The target is Gin, a bacterial inhibitor of sigma-G, with the sequence MRINCVICGKEDLDKDAIGINKKLLGIDITNYYCMECLAAYLGCTVQELFDKIQDFKDEGCTLFK

The starting design is a 92-residue minibinder with the sequence NNLLYLYVMQQSQPVREAYVMAVVIAKNMEGEALEKALSAFRKVIKKYSRRDLEILAEIVEYMISEAEGEDEKRAEKLKKILEVVREVIREQ

Predicted structure:
Amino acid sequence: MRINCVICGKEDLDKDAIGINKKLLGIDITNYYCMECLAAYLGCTVQELFDKIQDFKDEGCTLFK
Amino acid sequence: NNLLYLYVMQQSQPVREAYVMAVVIAKNMEGEALEKALSAFRKVIKKYSRRDLEILAEIVEYMISEAEGEDEKRAEKLKKILEVVREVIREQ
Repeated sequence: MRINCVICGKEDLDKDAIGINKKLLGIDITNYYCMECLAAYLGCTVQELFDKIQDFKDEGCTLFK
Repeated sequence: NNLLYLYVMQQSQPVREAYVMAVVIAKNMEGEALEKALSAFRKVIKKYSRRDLEILAEIVEYMISEAEGEDEKRAEKLKKILEVVREVIREQ
């Protein structure tokens, strides 16, 4: 299934991008953001988001599978 | 702003999602990208209920009042966002 960024239109968001959107914005959201747009919303860098994804994976979160 | 965030989180899923879009657009989008983002925003909210649109307008008005005098570029973009919300309300 193909999911694109609702704001900038970046195509085919990967499992990590989809997962961090669900974790931070809600499991039932309909609008997804690429890493760049999501980082801007949160006031952090894309690298900080990658680090946060890894932290969640290390904690056993299954939203990135 | 904790108070606004708490108020937004009490709203319907459509309102909460539109709030996030508004924040992203106002923070990040400039020039042609801004116009495309405003068009995307309109498409998303076009099918919202009248009540959700009115609540969204109130939220964006509050965001504008917080931005004015502090971040004028963000305030101007939020005013464009508010205009889109009001246009959609008028079309209903």

The site on Gin combines loop residues, among them V6, I7, D28 to N31 and Y33, with helical residues such as C37, A40 and Y41. The binder presents its second helix to this surface. Its Q13 and E17 make hydrogen bonds to the loop beginning at target D28, while its V20, M21, V23, V24 and I25 cover a largely hydrophobic patch. Binder K27, N28 and M29 complete the interface.

All structures and binding changes described here are predictions of a computational model, not experimental observations. Each step mutates the best design so far, called the reference, and is compared with it.

The first step combines Q13R and V44A. Binder Q13 lies against target D28 and hydrogen bonds to its backbone, while V44, in the third helix, grazes target V6 and N31. Together the mutations make the binder a worse predicted partner for Gin. The model cannot place the variant reliably. Losing the glutamine's hydrogen bond could be responsible, but the two effects cannot be separated.

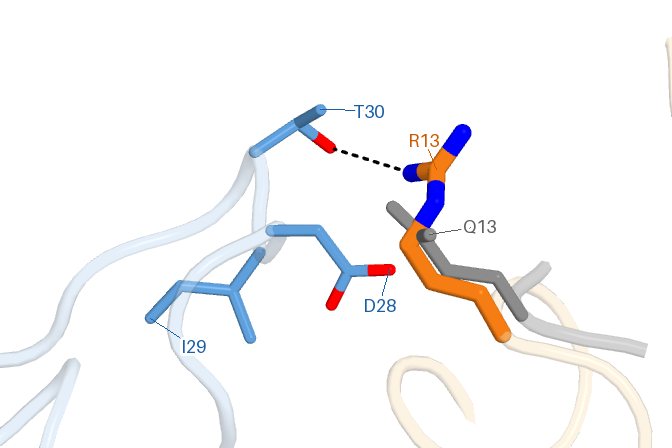
Q13R beside target D28, I29 and T30, with the old side chain in gray, the new one in orange and target residues in blue. The close-ups each come from a single predicted structure, whose polar contacts are dashed; a bond that most other predictions lack is treated as absent in the text.

Y19L replaces a second-helix tyrosine that only brushes target Y41. In this variant, predicted recognition of the target is poorer. No dependable binding arrangement emerges, and so light a contact does not explain the loss. The starting design remains the reference.

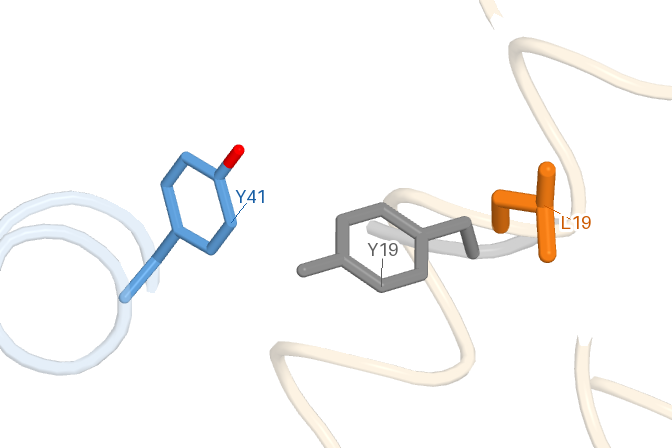
Y19L with target Y41.

N28K alters the end of the same helix, where the asparagine rests on target A40. With this mutation, predicted binding goes up. The lysine keeps that contact and extends to target E36 and C37. Its long carbon chain probably covers more of the target helix, and its positive charge may suit the nearby glutamate. N28K is carried forward.

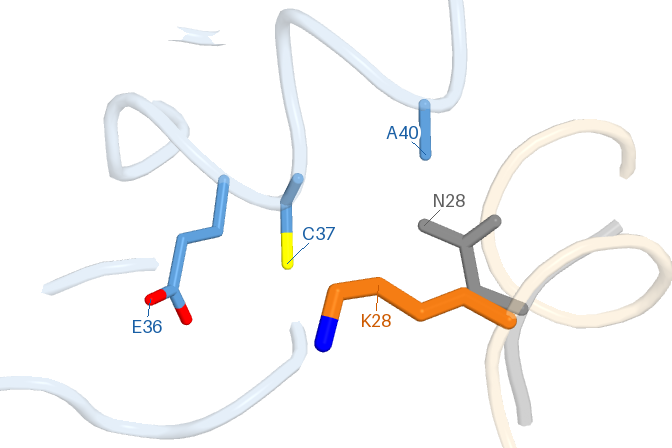
N28K with target E36, C37 and A40.

V20R changes a valine in the middle of the binding helix that sits against target Y33 and Y41. The mutation is predicted to make the design bind far better. The arginine gives up Y33, keeps Y41 and reaches target L25, although binder K27 loses its hydrogen bond to the backbone of Y41. Arginine can lay its hydrocarbon stem along nonpolar groups while leaving its charged tip in water, and this extra reach is a likely source of the gain. The reference now carries N28K and V20R.

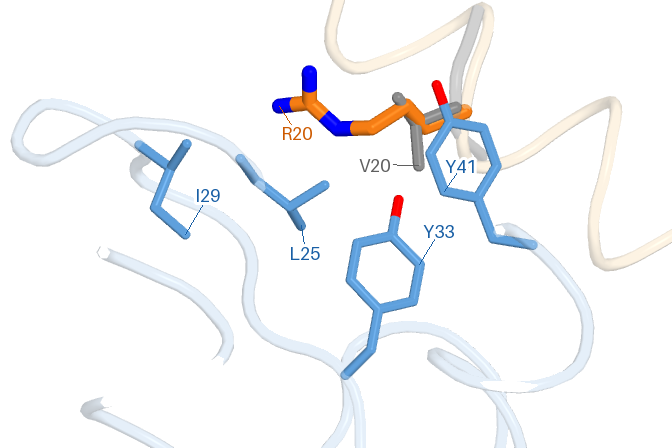
V20R with target L25, I29, Y33 and Y41.

The next step pairs R20M with M21N. Binder R20 contacts target L25 and Y41, while M21 covers target V6 and I7 and hydrogen bonds through its backbone to Y33. In the double variant, modelled recognition is much poorer. The methionine at 20 touches target L25, Y33 and Y41, and the asparagine at 21 keeps I7 and a hydrogen bond to Y33 but loses V6. Binder Q13 also lets go of target D28, and E17 of target I29. A short polar residue may fit the hydrophobic patch badly, though removal of the arginine could matter as much.

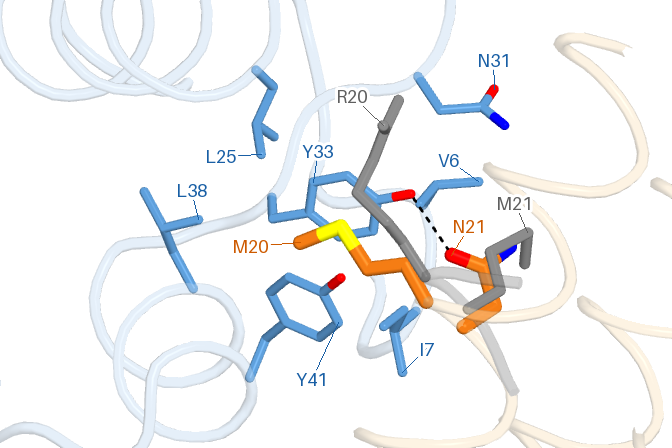
R20M and M21N with target V6, I7, L25, N31, Y33, L38 and Y41.

K28Q exchanges the lysine lying along target E36, C37 and A40 for glutamine. Predicted binding goes down. The glutamine makes only glancing contact with the same residues, which suggests that a shorter, neutral side chain engages this helix less well.

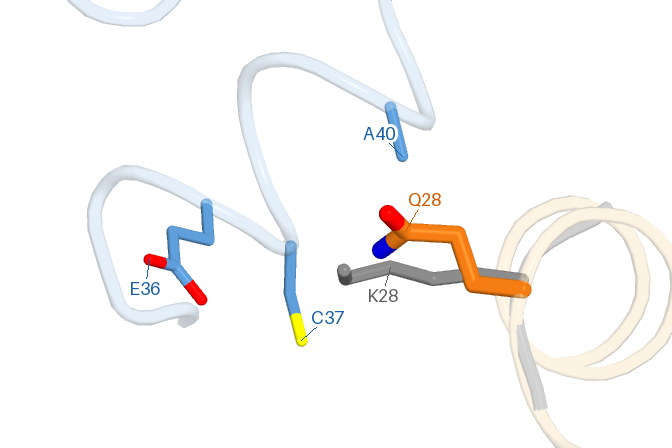
K28Q with target E36, C37 and A40.

I25L swaps the binder isoleucine that nestles against target I7 for its isomer. The mutation makes the design bind worse in the model. Leucine hardly reaches I7. Since the two side chains are similarly hydrophobic, the position of the branch probably determines the fit.

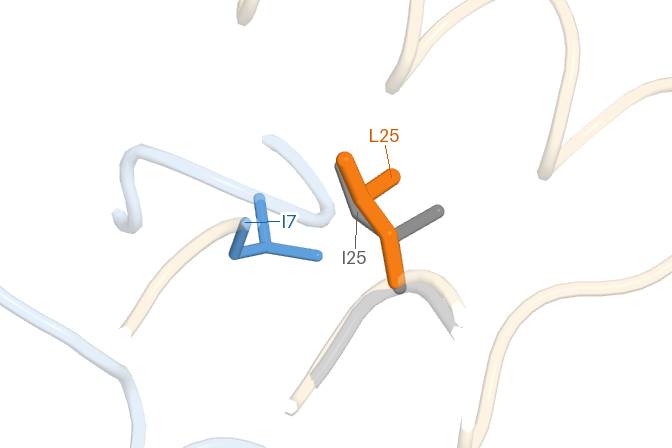
I25L with target I7.

R20H puts histidine in place of the arginine spanning target L25 and Y41. Recognition of the target is predicted to be far poorer, and the model finds no convincing complex. A short, rigid and mostly neutral ring presumably cannot reproduce the arginine's reach or charge.

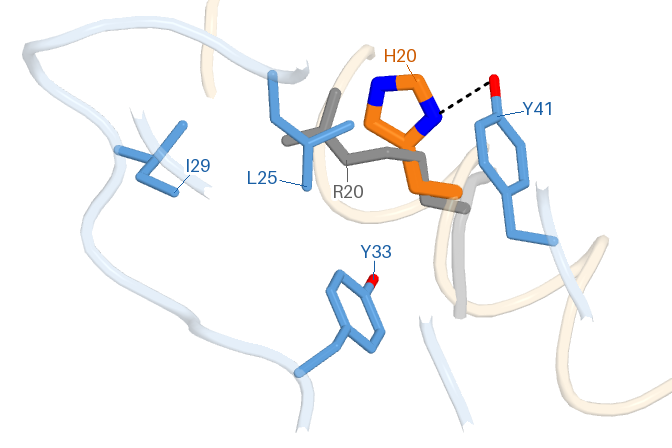
R20H with target L25, I29, Y33 and Y41.

Y19K and M21F are made together. Binder Y19 skims target Y41, and M21 lies on target V6 and I7 with its backbone bonded to Y33. Computed binding drops sharply, and the variant's position on Gin becomes uncertain. Phenylalanine may be too bulky for the methionine's place, but replacing Y19 has already proved costly, so either mutation could be at fault.

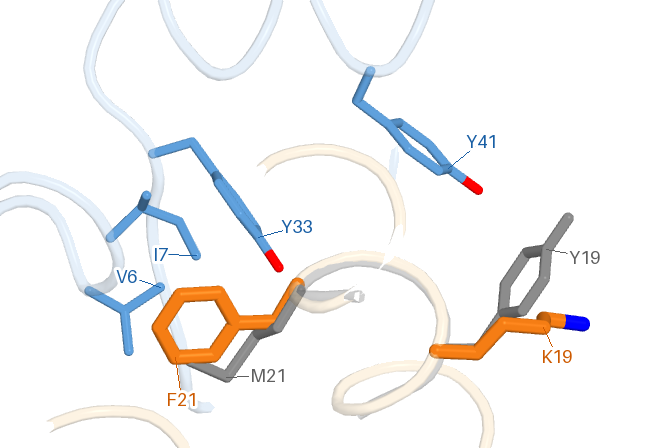
Y19K and M21F, with the variant laid onto the reference's pose, beside target V6, I7, Y33 and Y41.

A22V and F41L change binder residues in the second and third helices, neither of which has lasting contact with Gin. The pair makes the design a better predicted binder. The new side chains also stay off the target, and binder Q13 no longer leans on target D28, although it keeps its hydrogen bond. These contacts do not account for the gain. Altered packing within the binder is one possibility, and neither mutation can be credited alone. Both join the reference.

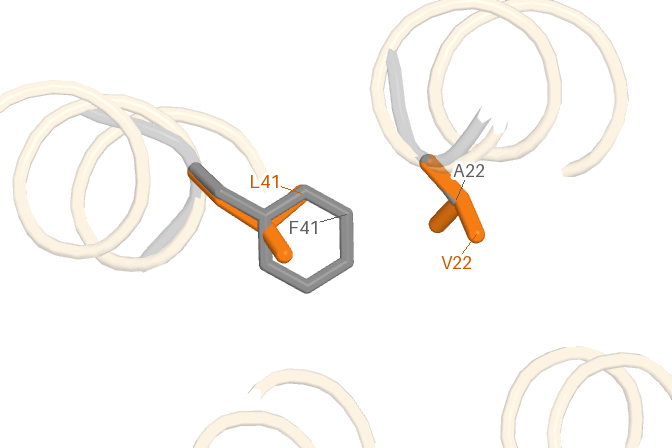
A22V and F41L, with no target residue close enough to draw.

K28Q now appears alongside V44D. The binder lysine contacts target E36, C37 and A40, and the valine lightly touches target V6 and N31. In this variant, predicted recognition is much poorer. The glutamine retains only A40, while the aspartate forms a hydrogen bond to target N31. K28Q alone cost less in an earlier reference, so the aspartate probably adds to the penalty despite its new bond.

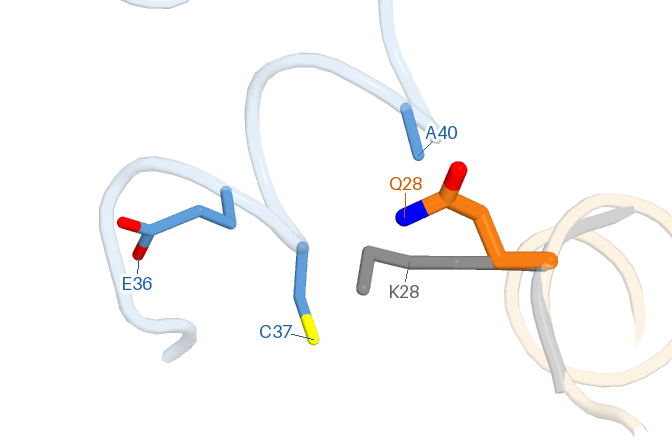
K28Q with target E36, C37 and A40.

R51K exchanges one basic residue for another in the binder's fourth helix, at a position with no steady contact with Gin. Predicted binding stays about where it was. The lysine is likewise clear of the target, and the reference keeps its arginine.

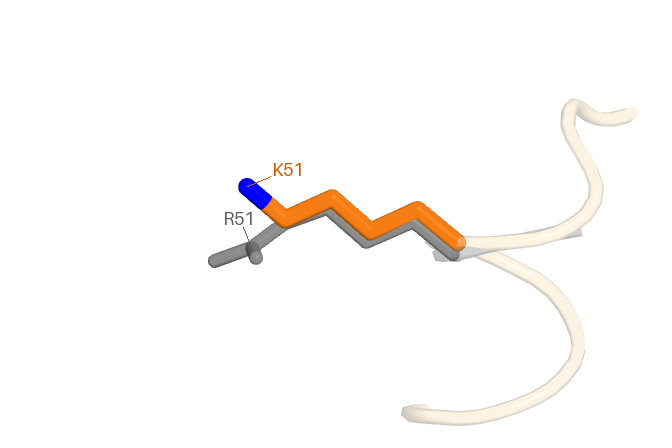
R51K, with no target residue close enough to draw.

E17I replaces a binder glutamate that rests on target I29 and T30 and hydrogen bonds to T30 and N31, including their backbones. The mutation is predicted to make the design bind far worse. No reliable complex is obtained. An isoleucine side chain cannot form hydrogen bonds, so the likely cause is the loss of a polar anchor on this loop.

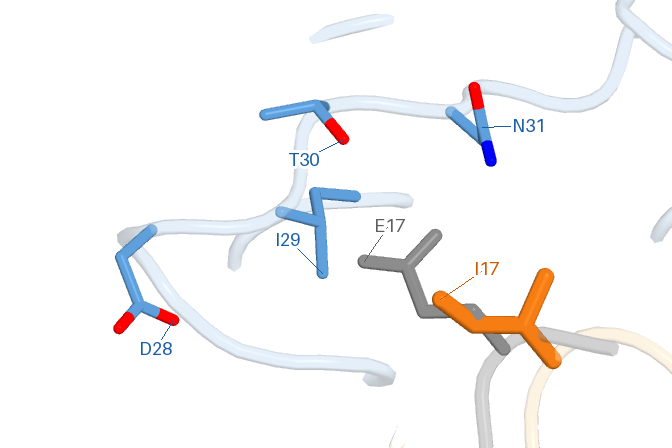
E17I with target D28, I29, T30 and N31.

V44H introduces a ring where the binder valine makes faint contact with target V6 and N31. Modelled recognition is much poorer. The histidine hydrogen bonds to target N31, but binder E17 loses its bond to the N31 backbone and its packing against target I29 and T30. The larger side chain appears to gain its contact at the expense of the glutamate's network.

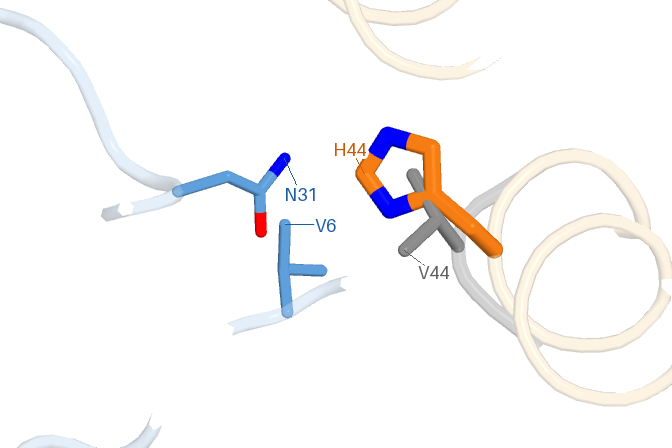
V44H with target V6 and N31.

Q13K and I25H affect opposite ends of the binding helix, where the glutamine bonds to the backbone of target D28 and the isoleucine meets target I7. With the pair, predicted binding falls steeply, and the model settles on no trustworthy placement. Lysine may fail to replace the amide's hydrogen bond, and histidine is a polar partner for I7, but their shares of the loss are unknown.

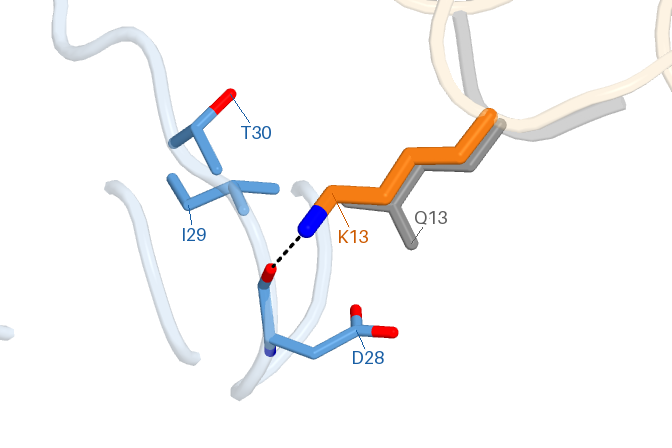
Q13K with target D28, I29 and T30.

K80E reverses a charge in the binder's fifth helix, where the lysine has no persistent target contact. The design is predicted to bind much as before. The glutamate also stays away from Gin, which probably explains the indifference, and the mutation is not kept.

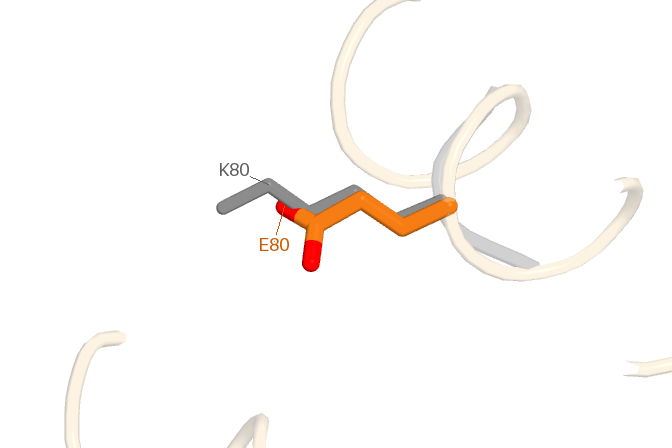
K80E, with no target residue close enough to draw.

K28F places an aromatic residue where the binder lysine runs along target E36, C37 and A40. In this variant, computed recognition is far poorer. The phenylalanine touches only A40, while binder E17 loses its packing on target T30 and binder V24 loses target Y33. The stiff ring offers no charge to E36 and may shift the whole binding helix.

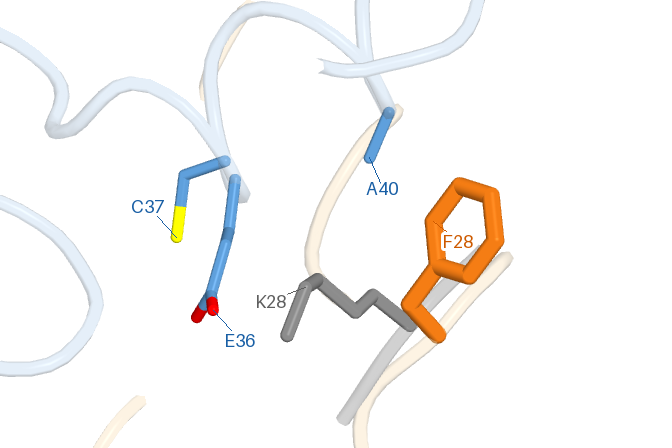
K28F with target E36, C37 and A40.

K73E replaces another fifth-helix lysine that does not engage Gin. Predicted binding holds roughly steady. The glutamate makes no lasting contact either, so charge here seems to matter little, and the reference is unchanged.

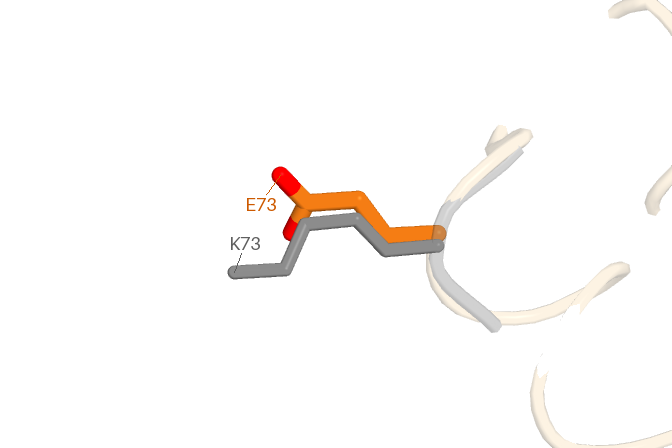
K73E, with no target residue close enough to draw.

A40D alters the binder's own A40, a third-helix residue that just grazes target V6. The mutation makes the design a far worse predicted binder. The aspartate lies at the edge of target V6 and I7. A carboxylate beside these nonpolar side chains probably sheds water without gaining a polar partner.

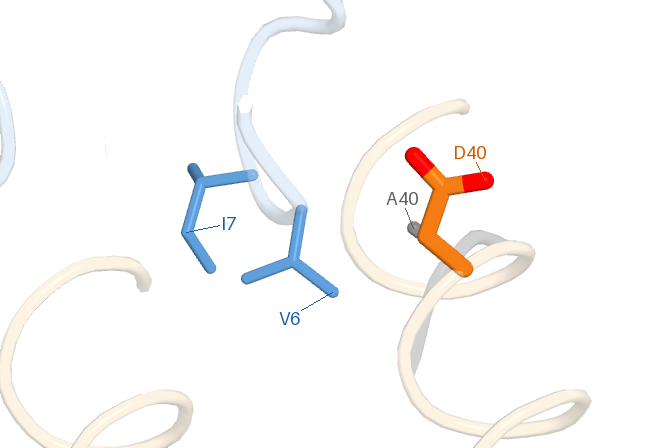
A40D with target V6 and I7.

The best design overall carries V20R, A22V, N28K and F41L. It is predicted to bind far better than the starting design, and its interface is modelled with confidence. Its sequence is NNLLYLYVMQQSQPVREAYRMVVVIAKKMEGEALEKALSALRKVIKKYSRRDLEILAEIVEYMISEAEGEDEKRAEKLKKILEVVREVIREQ

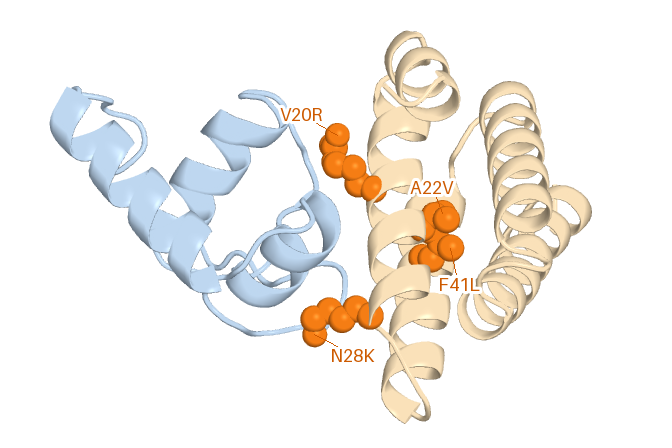
The final complex, with the target in pale blue, the binder in pale orange and the side chains that differ from the start as orange spheres.

For Gin, the predictions favor a helix with a hydrophobic center and polar residues on either side. Binder M21, V23, V24 and I25, followed by M29, cover target V6, I7, Y33, C37 and Y41, and shape matters enough that isoleucine is preferred to leucine at 25. Binder E17 supplies the hydrogen bonds to target T30 and N31, supported by Q13 at the backbone of target D28. Long, flexible, basic side chains are favored at two binder positions: arginine at 20, reaching target L25 and Y41, and lysine at 28, lying along target E36, C37 and A40. Tyrosine is best retained at binder position 19, and V22 with L41 is favored as a pair, though the contacts explain neither preference.

The predictions disfavor a hydrophobic replacement for binder E17, histidine at 20, and glutamine or phenylalanine at 28. They also argue for keeping binder A40 and V44 small and nonpolar, since acidic or bulky residues there accompany large predicted losses even when they add a hydrogen bond. Changes at binder positions 51, 73 and 80, away from the interface, have little predicted effect.